The target is the cell division protein ZapA from Immundisolibacter: MSRDTGGVAVRVLEREYVIAASGEQRDAVLASADYLNERLRELRRGGRVVGNDRLLVLVALNVVNELLQERSTRLDRSAALERLSALEGRLTAALRTLEPTPHSG

The starting binder was a 117-residue nanobody: EVQLVESGGGLVQPGGSLTLSCAASGFRFRLYAMAWYRQAPGKKRELVAYINTFGSTKYMKSVKGRFTISRDNAKNSVYLQMNSLRAEDTAVYYCAAGLFFFLPDYWGQGTLVTVSS

A model of the two together, with the target as the first chain:
């Protein structure tokens, strides 16, 4: 009996989940699960949080917060680079208007 | 047993520079956001600089452009480079580590920075 084998098995908090993903996405899915599990194990090791639901919510919030910080930093860098490029273009244009124009030649 | 051990504090003249270091042990350092806090006499402890696990940083407004936080996951260490120091930077500086970005889990004992003529 043929079944779709495009799923990727991951283990999170001692439960197995099969994630629908292409073969091309397999490494990314596994890396994502590893990232999540590292943080879940560390938070559980600290002993301050009880319950798998709470562990998952807190780690998800932490990951989302780090993502939002990274997005903000990239947008700031991108805006700065755009402004520098615009200034460079204006300076280049200004310098060209100062260059002498030959009348005959 | 978690330890955060600050070093590098001392007396420095206004306009001077100082580098603080914090060596961490007893937890998986690369998984924690790291921060420097400071507390001047009679004032509440305040966040100075923060660095997340990806290396993104945030600074309080009065130190932005003068202070730089960095981390070295291979050495389990976080640093604060302090330039153009002013008298109002005088405080005890604390290293802090947290998994959850609102509440540090661990604190160091602090290192004193005095900026005076």

The site was mostly helical, with a charged stretch around ZapA's E38, R39 and E42, a hydrophobic patch at L43, L58 and L61, and a polar run from N62 to T73. The nanobody's CDR1 began against the target's E38 and E42, CDR2 against E66, Q69 and E70, and CDR3 over the leucines. Numbering is sequential along each chain, with no antibody scheme applied.

Every structure and outcome here reflects a computer model's view of the interface, and none was measured in a lab. Each trial was built on and compared with the best design so far, called the template.

## Trial 1: F54L + F100L

The F54L + F100L variant showed greatly improved predicted binding and became the template. In CDR2, F54 had rested against the target's Y35, E66 and E70, whereas L54 kept only E66. In CDR3, F100 had covered the target's L58 and L61, and L100 reached L43, L58 and N62 instead.

Elsewhere, binder L31 met target R39, while binder N52 and T53 gained contacts with target E66. The smaller side chains may have let the loops settle closer, though neither substitution can be credited alone.

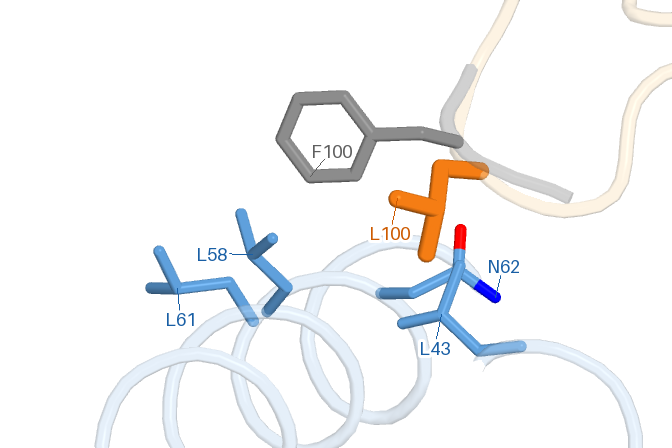
F100L beside target L43, L58, L61 and N62, with the old side chain gray, the new one orange and target residues blue. These views use one predicted model apiece and draw its polar contacts as dashes; the text follows the consensus of the predictions, so the two can differ.

## Trial 2: F101P + P104V

With F101P + P104V, the binder's predicted hold loosened sharply. F101 had lain against the target's L61, N62 and N65, with a backbone hydrogen bond to N62. Proline, which is smaller and has no backbone NH, lost both L61 and that bond. Further along CDR3, V104 only grazed target R48, where P104 had had no steady partner. CDR2 also lost contacts with target E66.

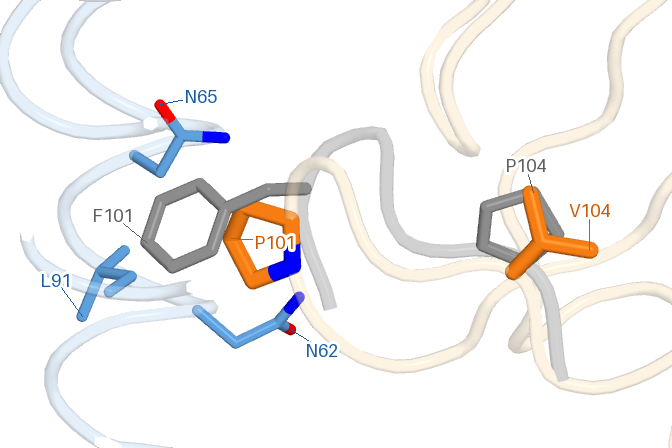
F101P + P104V with target N62, N65 and L91, the old binder overlaid on the new pose.

## Trial 3: T53S + F101P

Variant T53S + F101P behaved as a weaker binder in the prediction. In CDR2, S53 kept a hydrogen bond to target E66 but lost threonine's packing and backbone bond there. P101 again gave up target L61, and the backbone bonds from binder positions 99 and 101 to target N62 disappeared. Either loop could have caused the decline.

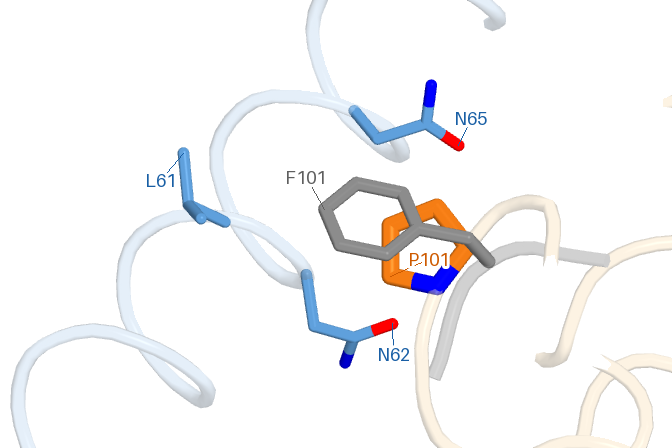
F101P beside target L61, N62 and N65.

## Trial 4: R28T + F101P

For R28T + F101P, predicted binding suffered badly. The pair removed CDR1's R28, which had formed a salt bridge with target E38 and leaned on E42, along with the F101 ring. The variant could not be placed reliably on ZapA, so its contacts offered no explanation.

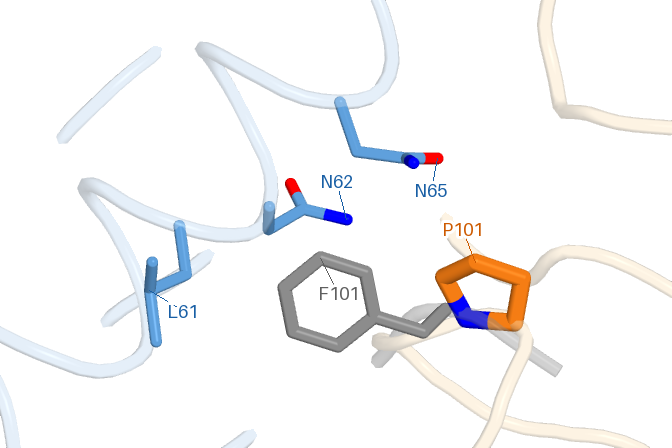
F101P with target L61, N62 and N65.

## Trial 5: F27W + L54F

F27W + L54F yielded a much looser predicted binder. In CDR1, W27 merely brushed the target's E42 and R45, as F27 had. Restoring F54 added contact with target E70, and binder T53 gained a hydrogen bond to target R39. However, binder R28, L100 and Y106 lost contacts with target E42, N62 and R45, respectively. The added bulk may have disturbed the fit elsewhere.

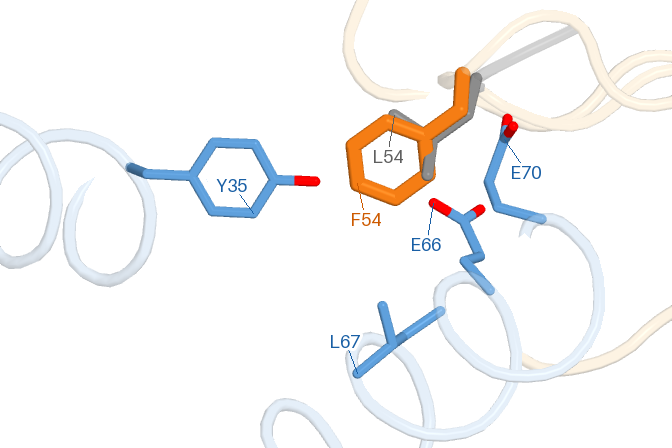
L54F among target Y35, E66, L67 and E70.

## Trial 6: T53D + L99I

The T53D + L99I variant showed reduced predicted binding. D53 abandoned threonine's partner, target E66, for a hydrogen bond to Y35 and a salt bridge with R39, plausibly because like charges repel. In CDR3, I99 kept the target's E42 and L43 and added R39, but lost the backbone bond to N62. The whole binder shifted, and its new contacts apparently did not repay the losses.

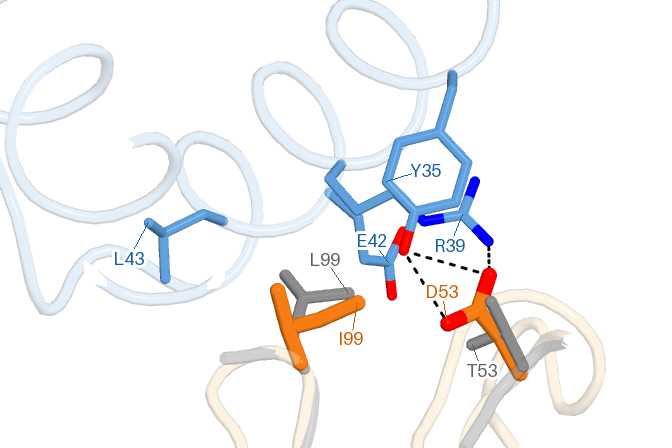
T53D + L99I with target Y35, R39, E42 and L43, the old binder overlaid on the new pose.

## Trial 7: N52K + S56P

With N52K + S56P, the modelled hold weakened greatly. In CDR2, N52 had hydrogen-bonded to target Q69, and S56 to target E70 and T73. Lysine might seem suited to this acidic surface, but it is much longer than asparagine, and proline lacks serine's hydroxyl. Broken hydrogen bonds are a likely cause, although no dependable pose emerged to confirm it.

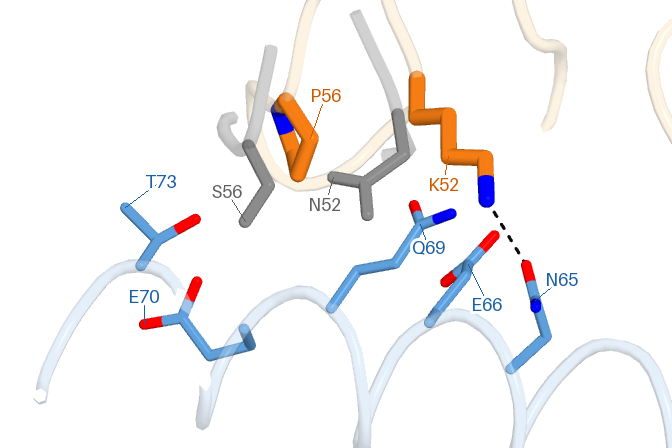
N52K + S56P beside target N65, E66, Q69, E70 and T73.

## Trial 8: Y32I + S56H

Variant Y32I + S56H behaved as a severely compromised binder in the model. CDR1's Y32 had pressed against target E42 and hydrogen-bonded to it, a bond isoleucine's side chain cannot make. Histidine may also have been too bulky for serine's place beside the target's Q69, E70 and T73. The new pose was too uncertain to tell.

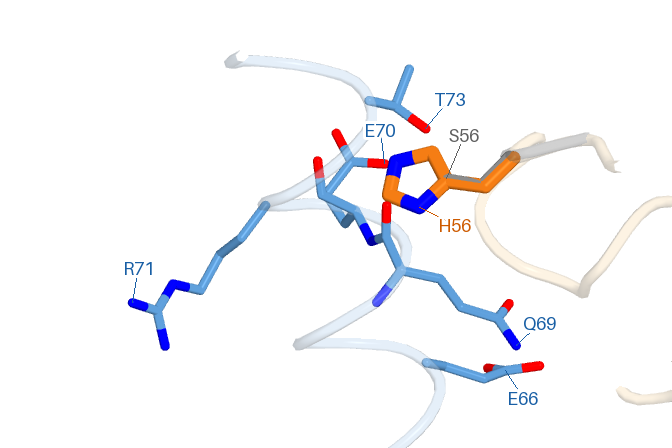
S56H with target E66, Q69, E70, R71 and T73, the variant overlaid on the earlier design's pose.

## Trial 9: R28T + F101P + L103E

For R28T + F101P + L103E, predicted binding fell steeply. CDR3's L103 had made no steady contact with ZapA, and glutamate there did not rescue the pair from trial 4. Once more, the contacts of R28 and F101 gave way to an unresolved interface.

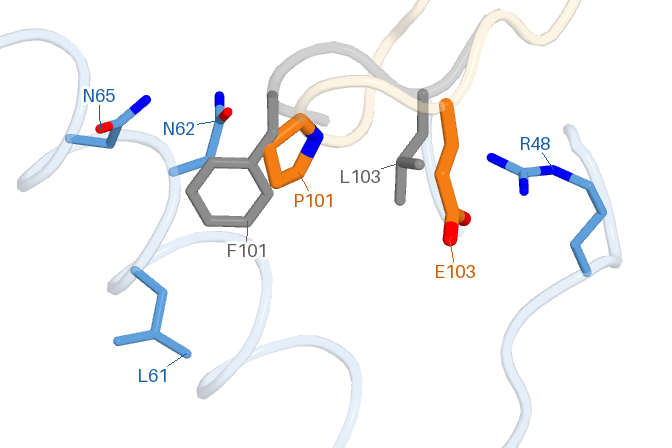
F101P + L103E with target R48, L61, N62 and N65, the variant overlaid on the earlier design's pose.

## Trial 10: R28T + T53A

R28T + T53A yielded a looser predicted binder. T28 traded arginine's salt bridge with target E38 for side-chain and backbone hydrogen bonds to E42, and removed a positive charge near target R41. A53, lacking a hydroxyl, lost the bonds to target E66 and only skimmed it. That loss is a plausible cause, though the substitutions were not separated.

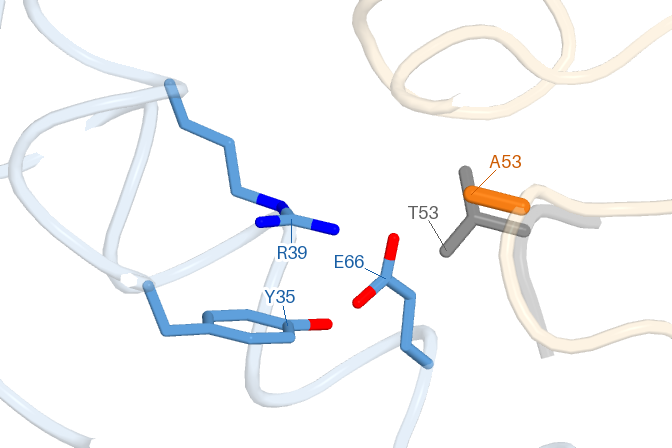
T53A beside target Y35, R39 and E66.

## Trial 11: Y32F + F102D

The Y32F + F102D variant showed greatly reduced predicted binding. F32 lacked the hydroxyl that suited Y32 to target E42. In CDR3, F102 had scarcely reached target Q69, and aspartate brought negative charge toward an already acidic region. Either could have mattered, and no trustworthy pose was available to distinguish them.

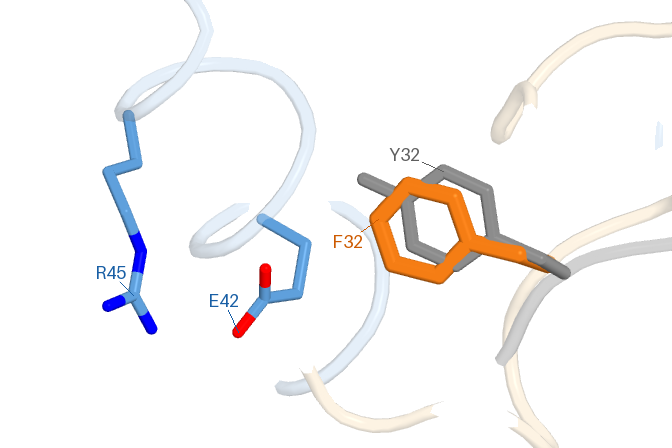
Y32F beside target E42 and R45.

## Trial 12: R28T + F101P + P104V

With R28T + F101P + P104V, the predicted hold loosened. T28 again bonded to target E42 in place of the E38 salt bridge, P101 retained only target N62 and N65, and V104 found no steady partner. Binder N52 and T53 lost contacts with target E66. The setback was milder than in trials 2 and 4, suggesting that these substitutions depended on one another.

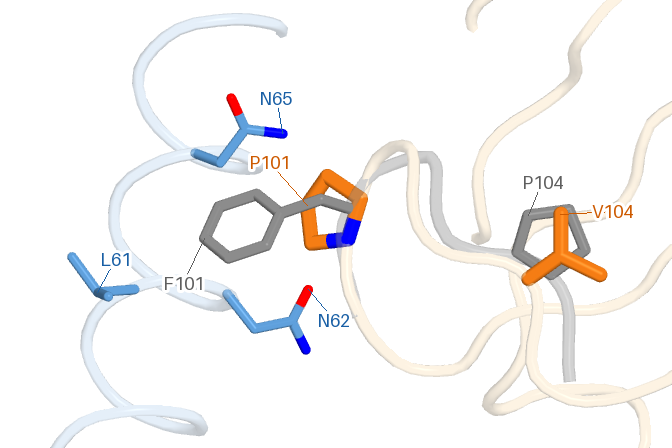
F101P + P104V with target L61, N62 and N65.

## Trial 13: R28T + G98Q + F101P

Variant R28T + G98Q + F101P behaved as an improved binder in the prediction and became the template. T28 hydrogen-bonded to target E42, while P101 now lay on the target's L58 and L61, a good match for its nonpolar ring. CDR2 also adjusted, with N52 and L54 giving up packing on target E66 and gaining contacts with E70.

Only G98Q distinguished this variant from trial 4, so it made the difference in this background. Yet neither G98 nor Q98 touched ZapA steadily. Replacing flexible glycine may have favored a CDR3 shape that presented proline to the leucines.

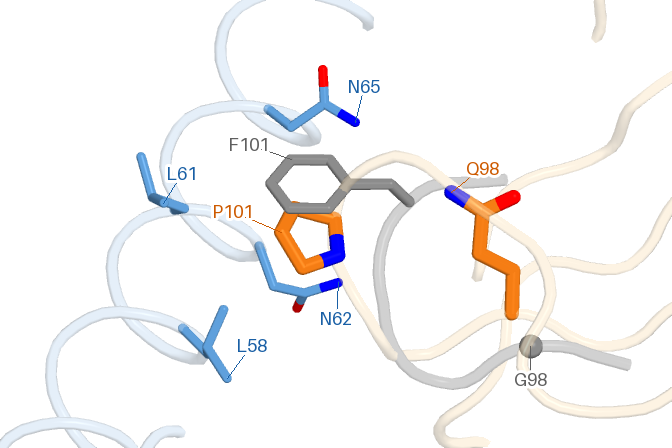
G98Q + F101P with target L58, L61, N62 and N65.

## Trial 14: L31Y + Y50T + L99Y

For L31Y + Y50T + L99Y, computed binding suffered heavily. Binder L31 had fitted against target E38 and E42, and binder L99 against target E42 and L43, where tyrosines may have been too large. In CDR2, threonine was probably too short to replace Y50's packing and hydrogen bond with target Q69. The variant's placement was uncertain, leaving these as guesses.

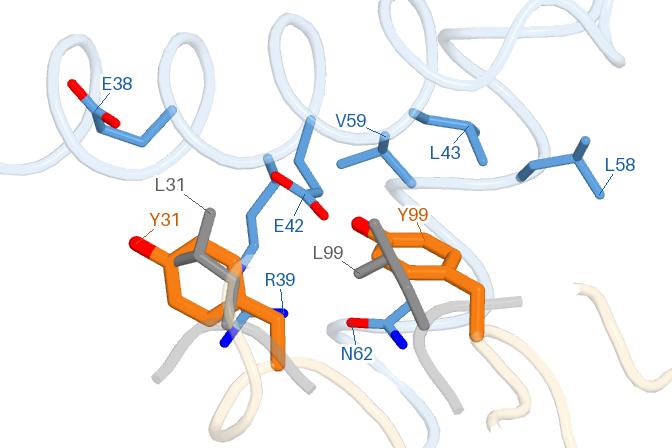
L31Y + L99Y among target E38, R39, E42, L43, L58, V59 and N62.

## Trial 15: L100I + D105F

L100I + D105F yielded a far looser predicted binder. I100 kept leucine's contacts with the target's L43 and L58 and added N62. Also in CDR3, F105 lost aspartate's salt bridge with target R48 and hardly touched it. The binder shifted, separating its Y50 from target Q69 and breaking its N52 bond to target E70. The lost polar contacts seem to have outweighed the gains.

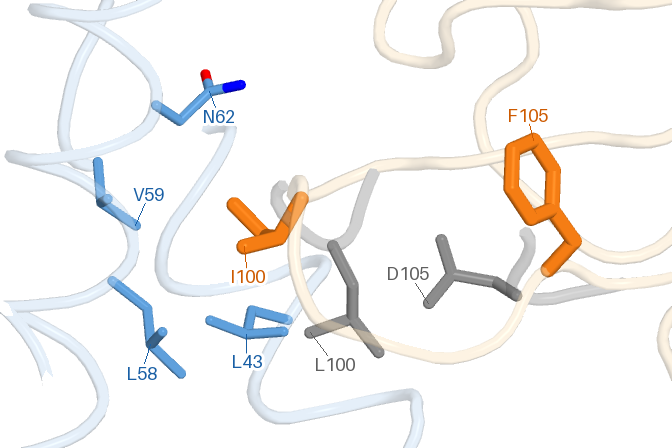
L100I + D105F with target L43, L58, V59 and N62, the old binder overlaid on the new pose.

## Trial 16: T53S + L103E

The T53S + L103E variant showed improved predicted binding and became the template. S53 shed threonine's packing on target E66 but kept the hydrogen bond. Nearby, binder L54 regained target E66 and binder S56 bonded to target T73, perhaps because serine left more room. E103, like L103, had no steady contact. Both substitutions had appeared in poorer variants, and neither was isolated here.

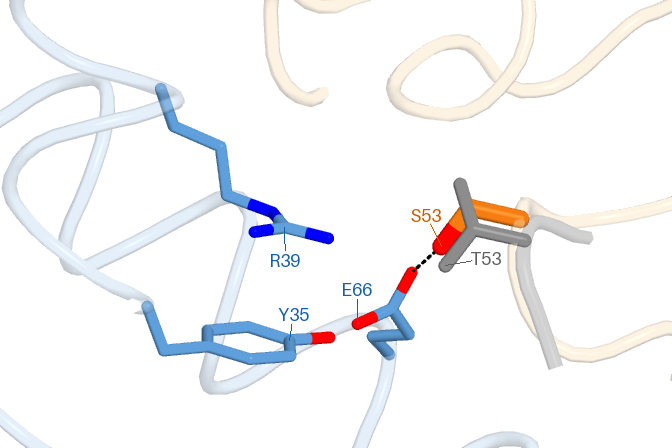
T53S beside target Y35, R39 and E66.

## The resulting design

The best design came from trial 16 and was predicted to bind far better than the start. It carried R28T + T53S + F54L + G98Q + F100L + F101P + L103E: EVQLVESGGGLVQPGGSLTLSCAASGFTFRLYAMAWYRQAPGKKRELVAYINSLGSTKYMKSVKGRFTISRDNAKNSVYLQMNSLRAEDTAVYYCAAQLLPFEPDYWGQGTLVTVSS

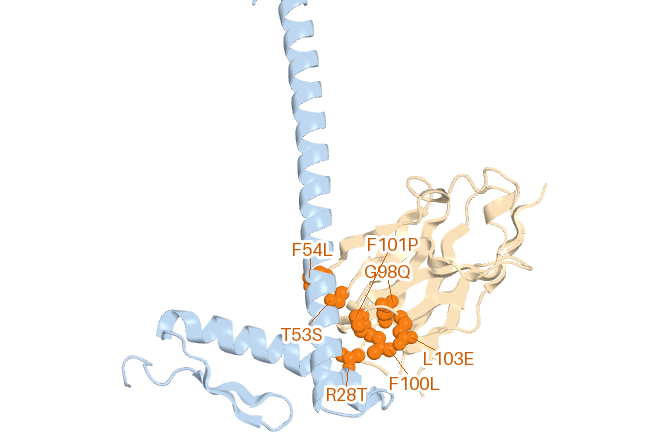
The whole final complex, with ZapA pale blue, the binder pale orange and side chains that differ from the start as orange spheres.

## What ZapA wants from a binder

Along the target's E38 and E42, the predictions favored a CDR1 with a positive charge at R30, aliphatic packing at L31 and hydrogen-bonding hydroxyls at T28 and Y32. Across the target's E66, Q69, E70 and T73, they favored neutral hydrogen-bonding side chains at binder Y50, N52, S53 and S56, with leucine at 54.

The target's leucine patch was best served by compact nonpolar residues at binder L99, L100 and P101, supported by backbone bonds to target N62 and N65. Proline at 101 was favored only alongside Q98, so a residue without steady target contact still mattered.

The predictions argued against larger aromatics at binder positions 27, 31, 54, 99 and 100, against losing the hydroxyls at 32, 53 and 56, and against replacing Y50, N52 or D105 with unlike side chains. Those changes all came in combinations, so each is a caution rather than a rule for its position.